User: The target is a bacterial Clan AA aspartic protease.

Target sequence: MFLKGHITEDLEPILNDLFILGKSGSKLPLHAILDTGFNGELALPMKLKSSSQLSPLGVKSFELANGQIVQQEIFLATLLIDKKRFPVEATLTHSTTALIGMELIRNRVSIFNLKTNKISVR

Starting binder sequence: QEEELSIDEKIDLLIELAKELISRASDDDDDDEKVFSFSIGFDGKSYEMSLKDSLRKLKELIETLIDDDDIDEEDPRTLRKLLAFVENKLRQIQ

The predicted pose of the binder on its target:
């Protein structure tokens, strides 16, 4: 089991027990949605930038739905999942909610069970 | 005698080393002759080498660990991702 989560009354797929590694070696909890509309790995809330252990990776170009090309800084970050460390590419978001995207779950089976309101990724 | 590190402990050390070296490579410091000293827990030795050579050594250590027969399925995924980050940084600083 790679990731676990639950589906809220508002149909938000929230991941459980997800942390990002902080600058002091601490575990910083993430309030994160598993978002199939996000193709990256992690969109990190900007409020966590200064507390998180991030290594700059440069800049990536992204195409918005309106065709506009934007530049975003990307970082190497470490997710903590079930006591294991996972290196991930992170971008920043103005939202207070983190996003976990399709690239993190590539080549895995993801189940959204709306009968039990449980999410699992293997 | 040094204690034998588990595969997970080795992976954690490689992740931390990659983050440190990538951060140093991303600074506006243009001094290519700067020598860095770091220790890798696998052999207990400290190395003094340039940033580029440090990243190349890190790449070699990751590749060696990927080929370890004791690695389960999740560890090769993590190591290949880490290798890609290191290789991409090496291409950026050439």

Model: All the structures and changes in binding here come from prediction, not measurement.

User: What happens with glutamine in place of the binder's Lys81 and methionine in place of Gln92?

Model: The pair is predicted to be severely damaging. In the third helix, Lys81 forms a salt bridge with target Glu41 and a hydrogen bond to the Pro87 backbone, while Gln92 bonds to the target's Leu57 backbone. The variant has no reliable pose, and either mutation could be responsible. The starting design remains the template, the best design so far, on which each trial builds.

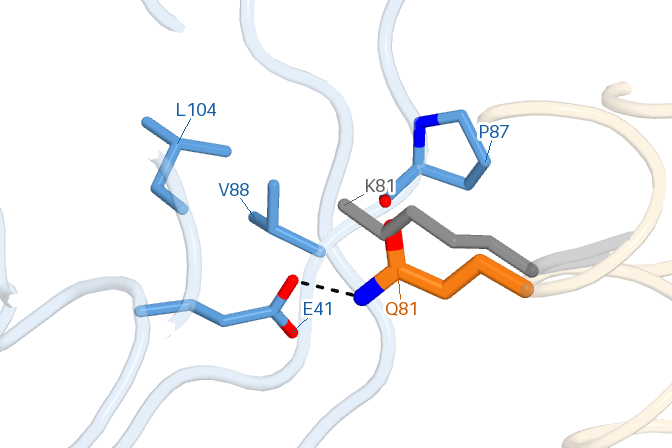
Glutamine (orange) in place of Lys81 (gray), with target Glu41, Pro87, Val88 and Leu104 in blue. These views use one predicted model apiece and draw its polar contacts as dashes; some don't hold up in repeat predictions, and the text doesn't count them.

User: What about glutamate in place of Asp72 and tryptophan in place of Arg77?

Model: The modelled interaction gets much weaker. Asp72, in a loop, only grazes target Lys84. Arg77, in the third helix, rests against target Arg108 and hydrogen-bonds to the Asn107 backbone. The variant cannot be placed with confidence, so the cause is unresolved.

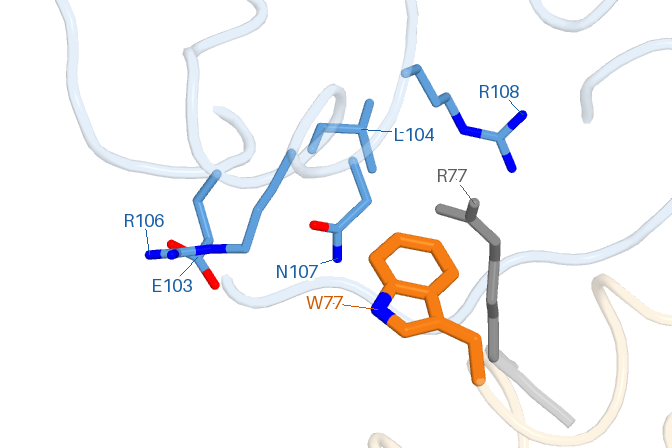
Tryptophan in place of Arg77, near target Arg106, Asn107 and Arg108.

User: And isoleucine in place of Leu13?

Model: That is predicted to be neutral. Neither side chain at this first-helix position keeps contact with the target, and both are hydrophobic and of the same size. The template keeps leucine.

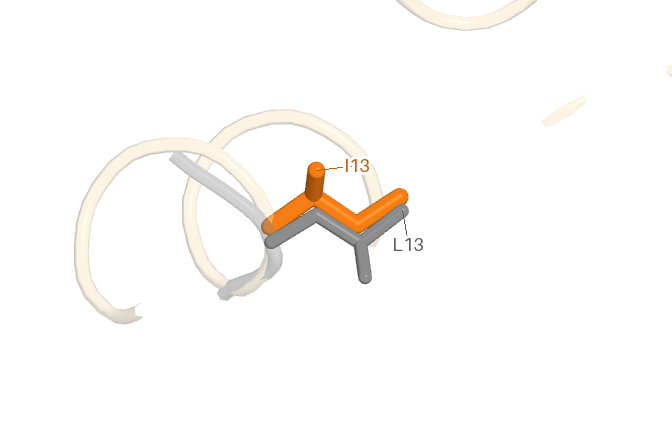
Isoleucine in place of Leu13, with no target residue near enough to draw.

User: How does methionine in place of Phe85 fare?

Model: It is predicted to be deleterious. From the third helix, the phenyl ring lies against target Leu57, Leu76, Pro87, Val88 and Glu89. Methionine keeps most of these neighbours but loses Pro87. A slim, flexible chain probably covers this largely nonpolar patch less well than a broad ring.

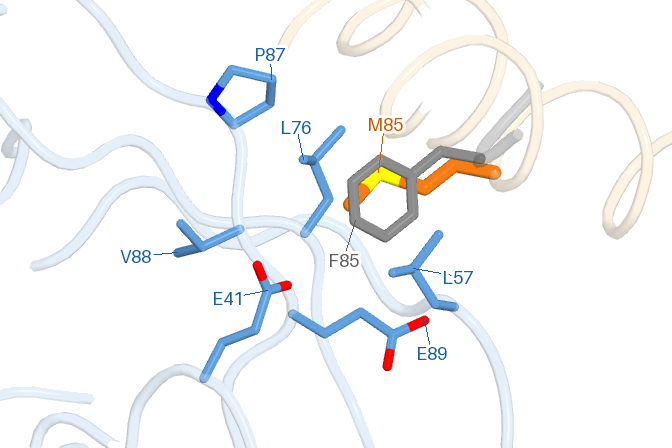
Methionine in place of Phe85, among target Leu57, Leu76, Pro87, Val88 and Glu89.

User: Suppose we put tryptophan in place of Glu74 and lysine in place of Leu82?

Model: Together they are predicted to be highly damaging. In the third helix, Glu74 pairs with target Arg108 and Leu82 sits against target Pro87. No dependable pose emerges for the variant. Removing a salt bridge or putting charge at a nonpolar contact could each be costly, and this trial cannot separate them.

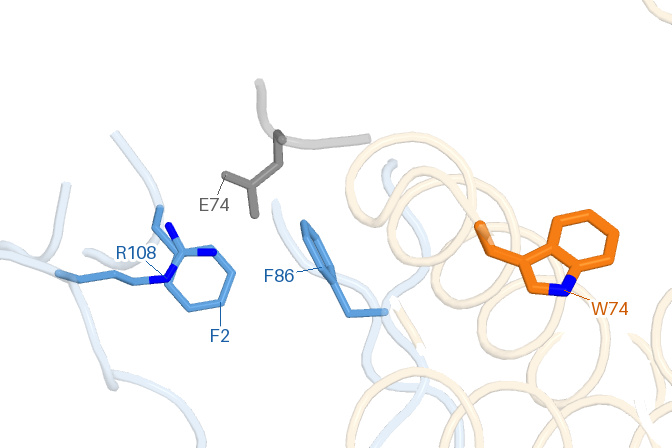
Tryptophan in place of Glu74, with the variant laid onto the template's pose near target Phe2, Phe86 and Arg108.

User: What does lysine in place of Arg77 do?

Model: It is predicted to be tolerated, with no real gain, so arginine stays. Lysine gives up the hydrogen bond to target Asn107 and the packing against Arg108, though its positive charge remains near that arginine. Those lost contacts appear dispensable.

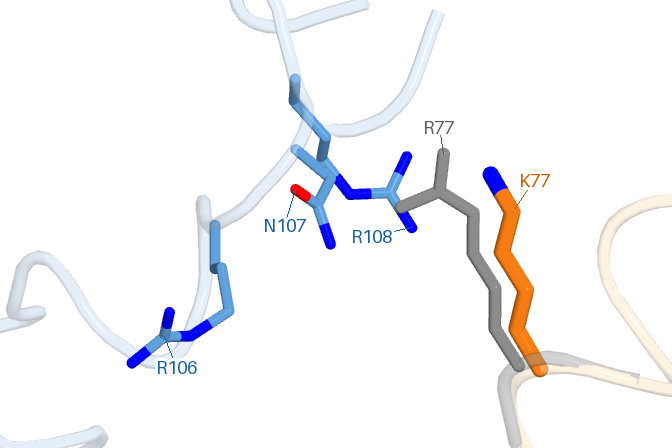
Lysine in place of Arg77, beside target Arg106, Asn107 and Arg108.

User: And glycine in place of Ser23?

Model: The modelled interaction is essentially unchanged. Ser23, in the first helix, hydrogen-bonds to target Ser55, which glycine hardly reaches. The binder's Ile22 also loses touch with Ser55. These contacts seem to add little, though the template retains serine.

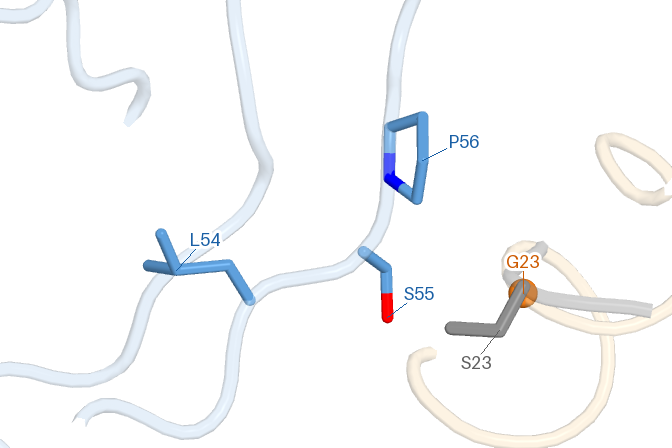
Glycine in place of Ser23, next to target Leu54, Ser55 and Pro56.

User: What about glutamate in place of Asp75 with valine in place of Gln92?

Model: The modelled interaction gets weaker. Asp75, in the third helix, has a salt bridge to target Lys84 that the longer glutamate fails to keep, despite its equal charge. Valine's side chain cannot make Gln92's hydrogen bond to the target's Leu57 backbone, and binder Ile22 slips off Ser55. How the cost divides between the mutations is unknown.

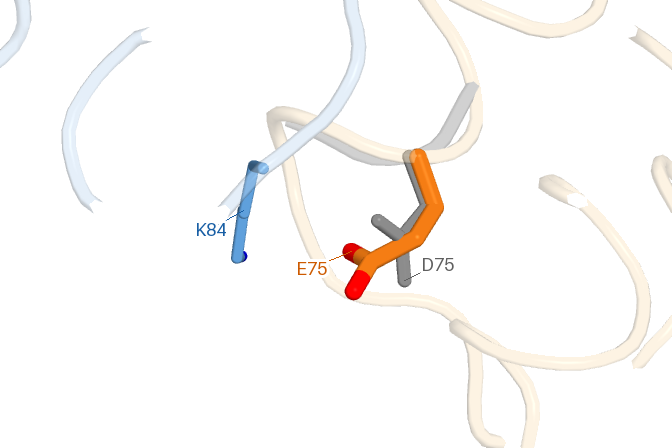
Glutamate in place of Asp75, with target Lys84.

User: How about glutamine in place of Arg77?

Model: This mutation is predicted to be damaging. Glutamine has no lasting contact with target Asn107, Arg108 or anything else on the protease. Since lysine is tolerated, a long, positively charged side chain may be what matters. The contacts do not explain why, as the neighbouring Arg108 is also positive.

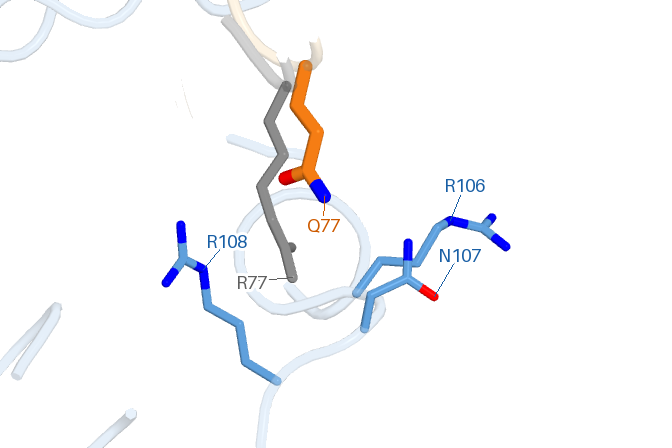
Glutamine in place of Arg77, near target Arg106, Asn107 and Arg108.

User: And methionine in place of the binder's Thr78?

Model: It is predicted to be strongly deleterious. This third-helix threonine nestles against target Pro87, and with methionine the binder has no trustworthy pose. The longer side chain may not fit where the two proteins approach closely.

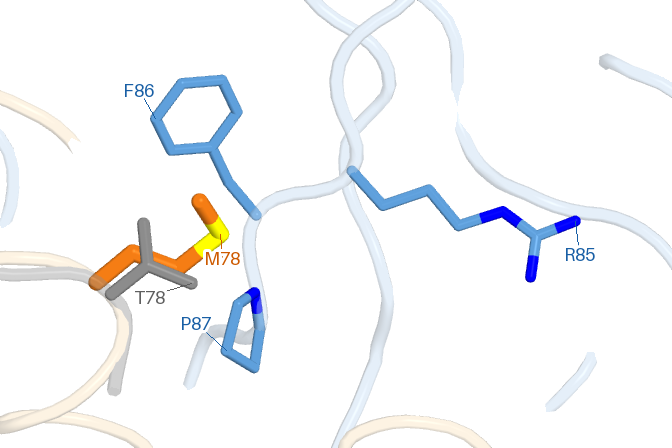
Methionine in place of binder Thr78, by target Arg85, Phe86 and Pro87.

User: What comes of methionine in place of Glu16 and phenylalanine in place of Ser26?

Model: The pair is predicted to be beneficial, and it becomes the template. Both lie in the first helix. Methionine gives up Glu16's salt bridge with target Arg85 and finds no stable partner. Phenylalanine loses serine's hydrogen bond to the target's Pro56 backbone but still lies against that proline. Binder Ile22 also loses its Ser55 contact, and Gln92 its bond to Leu57. Aromatic rings pack well on proline, which might outweigh these losses, but neither mutation can be credited alone.

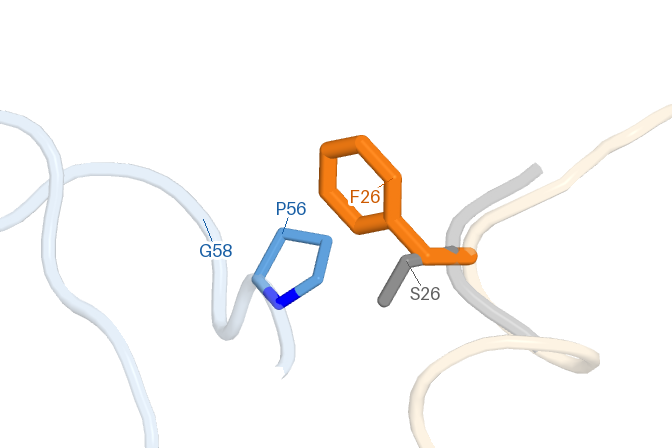
Phenylalanine in place of Ser26, with target Pro56 and Gly58.

User: What about asparagine in place of Asp12?

Model: The modelled interaction becomes far weaker. Asp12, in the first helix, leans on target Arg85, and the variant has no convincing pose. Asparagine is similar in shape but uncharged, so attraction to the arginine may matter even without a modelled salt bridge.

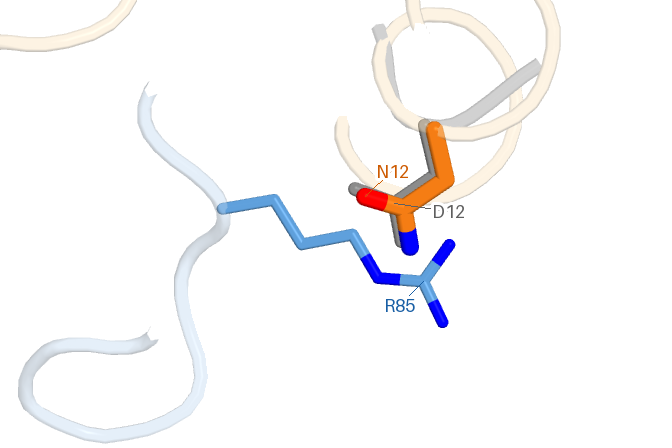
Asparagine in place of Asp12, beside target Arg85.

User: And methionine in place of Phe26 with leucine in place of Phe85?

Model: That combination is predicted to be deleterious. Met26 touches target Leu57 instead of Pro56. Leu85 keeps target Leu57 and Leu76 but loses Pro87, Val88 and Glu89. Elsewhere, binder Glu74 and Lys81 gain packing against target Phe86 and Pro87 respectively, while Ser23 loses its hydrogen bond. Reduced coverage at binder position 85 fits the earlier methionine result, though either mutation may contribute.

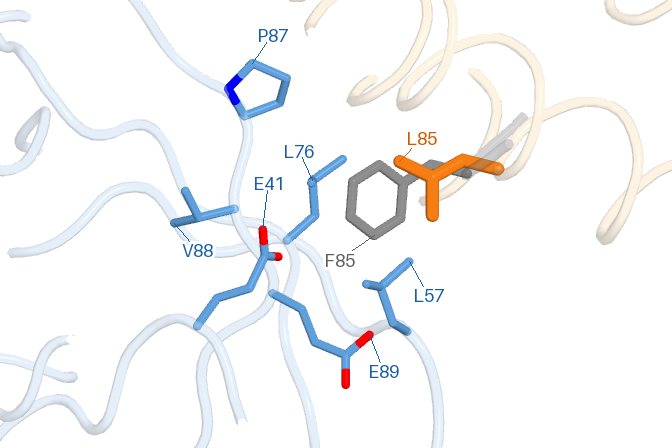
Leucine in place of Phe85, among target Leu57, Leu76, Pro87, Val88 and Glu89.

User: What does arginine in place of Asp8 do?

Model: It is predicted to be damaging. Asp8, early in the first helix, forms a salt bridge with target Lys84. Arginine still touches that lysine but sets like charges together, and binder Asp75 loses its own bridge to it. Repulsion where there was attraction is the likely cause.

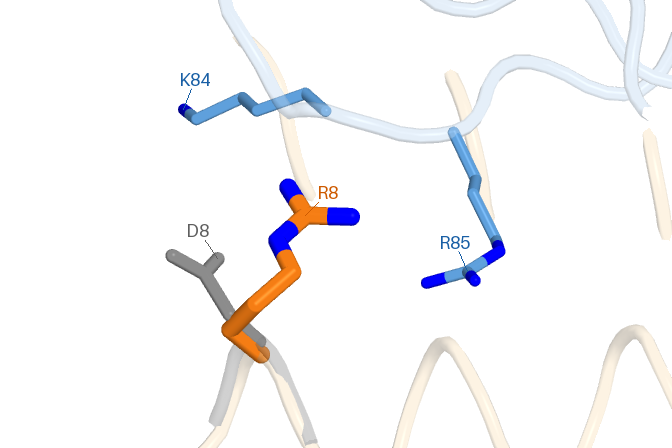
Arginine in place of Asp8, near target Lys84 and Arg85.

User: How does valine in place of Leu51 fare?

Model: The mutation is predicted to be neutral and is not kept. Neither residue at this second-helix position engages the target, and the binder appears to accommodate the smaller hydrophobic side chain.

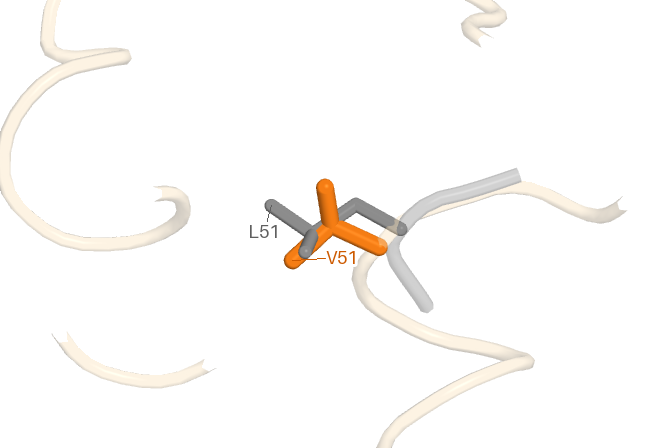
Valine in place of Leu51, with no target residue within drawing range.

User: And leucine in place of Phe26?

Model: The modelled interaction gets much weaker. Leucine still meets target Pro56 and adds Leu57, so lost contacts do not explain the drop. A flat aromatic face may suit the proline better than an aliphatic chain, which would also fit the trial that includes methionine here.

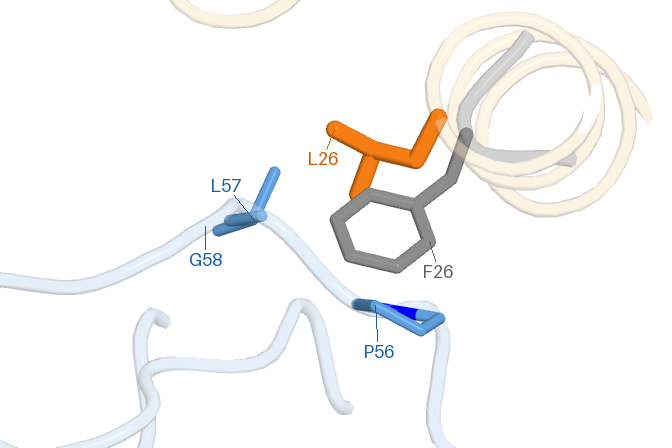
Leucine in place of Phe26, by target Pro56, Leu57 and Gly58.

User: What about valine in place of Asp72?

Model: It is predicted to be very damaging. In the current template this loop aspartate forms a salt bridge with target Lys84, whereas valine makes no sustained contact. Losing the charge probably matters, and valine might also disturb the loop's shape.

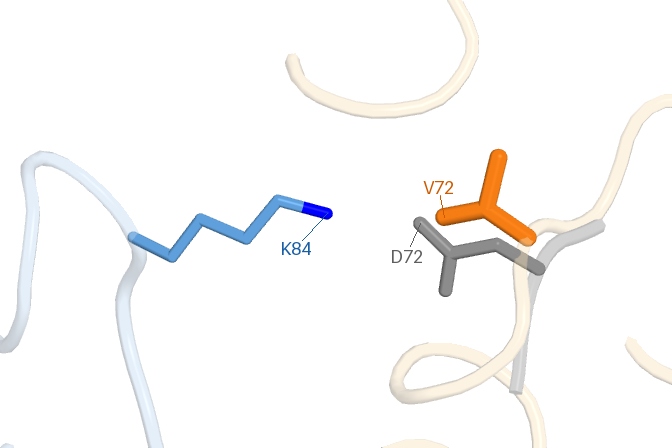
Valine in place of Asp72, with target Lys84.

User: And histidine in place of Lys19?

Model: That is predicted to be advantageous, and it joins the template. Lys19, in the first helix, hydrogen-bonds to target Gln53, Thr78 and, through backbone, Ser55, and lies against Gln53 and Leu76. Histidine gives up the Gln53 bonds and keeps the rest, adding another bond to Ser55 and packing against Ala77. Binder Ile15, Met16 and Ile22 also settle against target Thr78, Leu21 and Ser55 respectively. The compact, polar ring seems to let the helix sit more snugly.

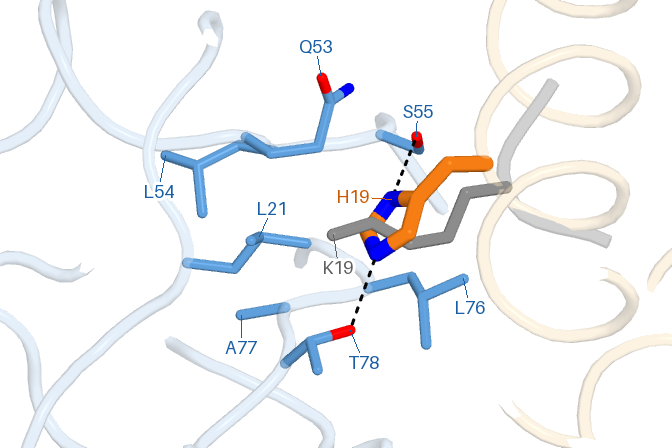
Histidine in place of Lys19, among target Gln53, Ser55, Leu76, Ala77 and Thr78.

User: What happens with phenylalanine in place of Asp72 and lysine in place of Arg77?

Model: The pair is predicted to be strongly deleterious, and the pose shifts. Phe72 loses the salt bridge to target Lys84 and only brushes Phe86 and Pro87. Lys77 leaves target Arg108 to pair with Glu103, near the like-charged Arg106. In the first helix, Ile11 and His19 gain packing, but Asp8 loses its salt bridge, Met16 its Leu21 contact and His19 its backbone bond. Position 72 is the likelier cause, since lysine at 77 is tolerated on the earlier template.

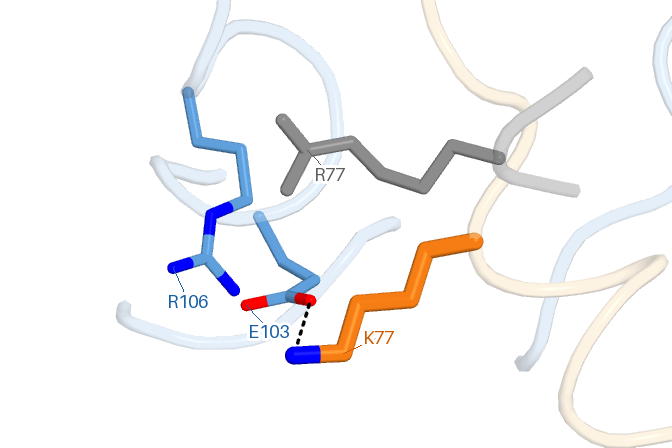
Lysine in place of Arg77, with the old binder laid onto the new pose near target Glu103 and Arg106.

User: Which design is best overall?

Model: The one with methionine in place of Glu16, histidine in place of Lys19 and phenylalanine in place of Ser26. Its modelled interaction is much stronger than the starting design's, and its interface is predicted with confidence.

Final sequence: QEEELSIDEKIDLLIMLAHELISRAFDDDDDDEKVFSFSIGFDGKSYEMSLKDSLRKLKELIETLIDDDDIDEEDPRTLRKLLAFVENKLRQIQ

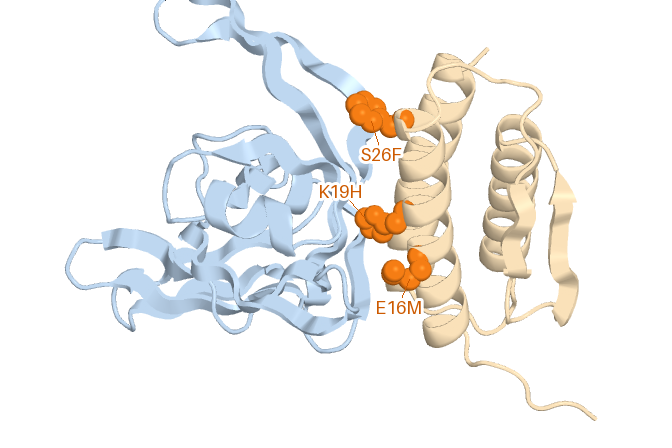
The final complex, with the target pale blue, the binder pale orange and the side chains that differ from the start as orange spheres.

User: What does this target want from a binder?

Model: The predictions favor aromatic rings at its strand surfaces: binder Phe85 across the patch around target Leu57, Leu76 and Pro87, Phe26 on target Pro56, and His19 both packing and hydrogen-bonding between target Ser55 and Thr78. Beside target Pro87, they prefer the compact binder Thr78 to methionine.

They also favor aspartates facing target Lys84 and Arg85, most clearly at binder positions 8, 12 and 72, and arginine or lysine at 77. Binder Glu74, Asp75, Lys81, Leu82 and Gln92 are reasonable to keep, though the evidence comes only from paired mutations. Positions 13, 23 and 51 tolerate the small changes tried.

The predictions argue against swapping either interface phenylalanine for an aliphatic chain, adding bulk at binder position 78, or neutralizing or reversing the negative charges that face target Lys84 and Arg85 from positions 8, 12 and 72.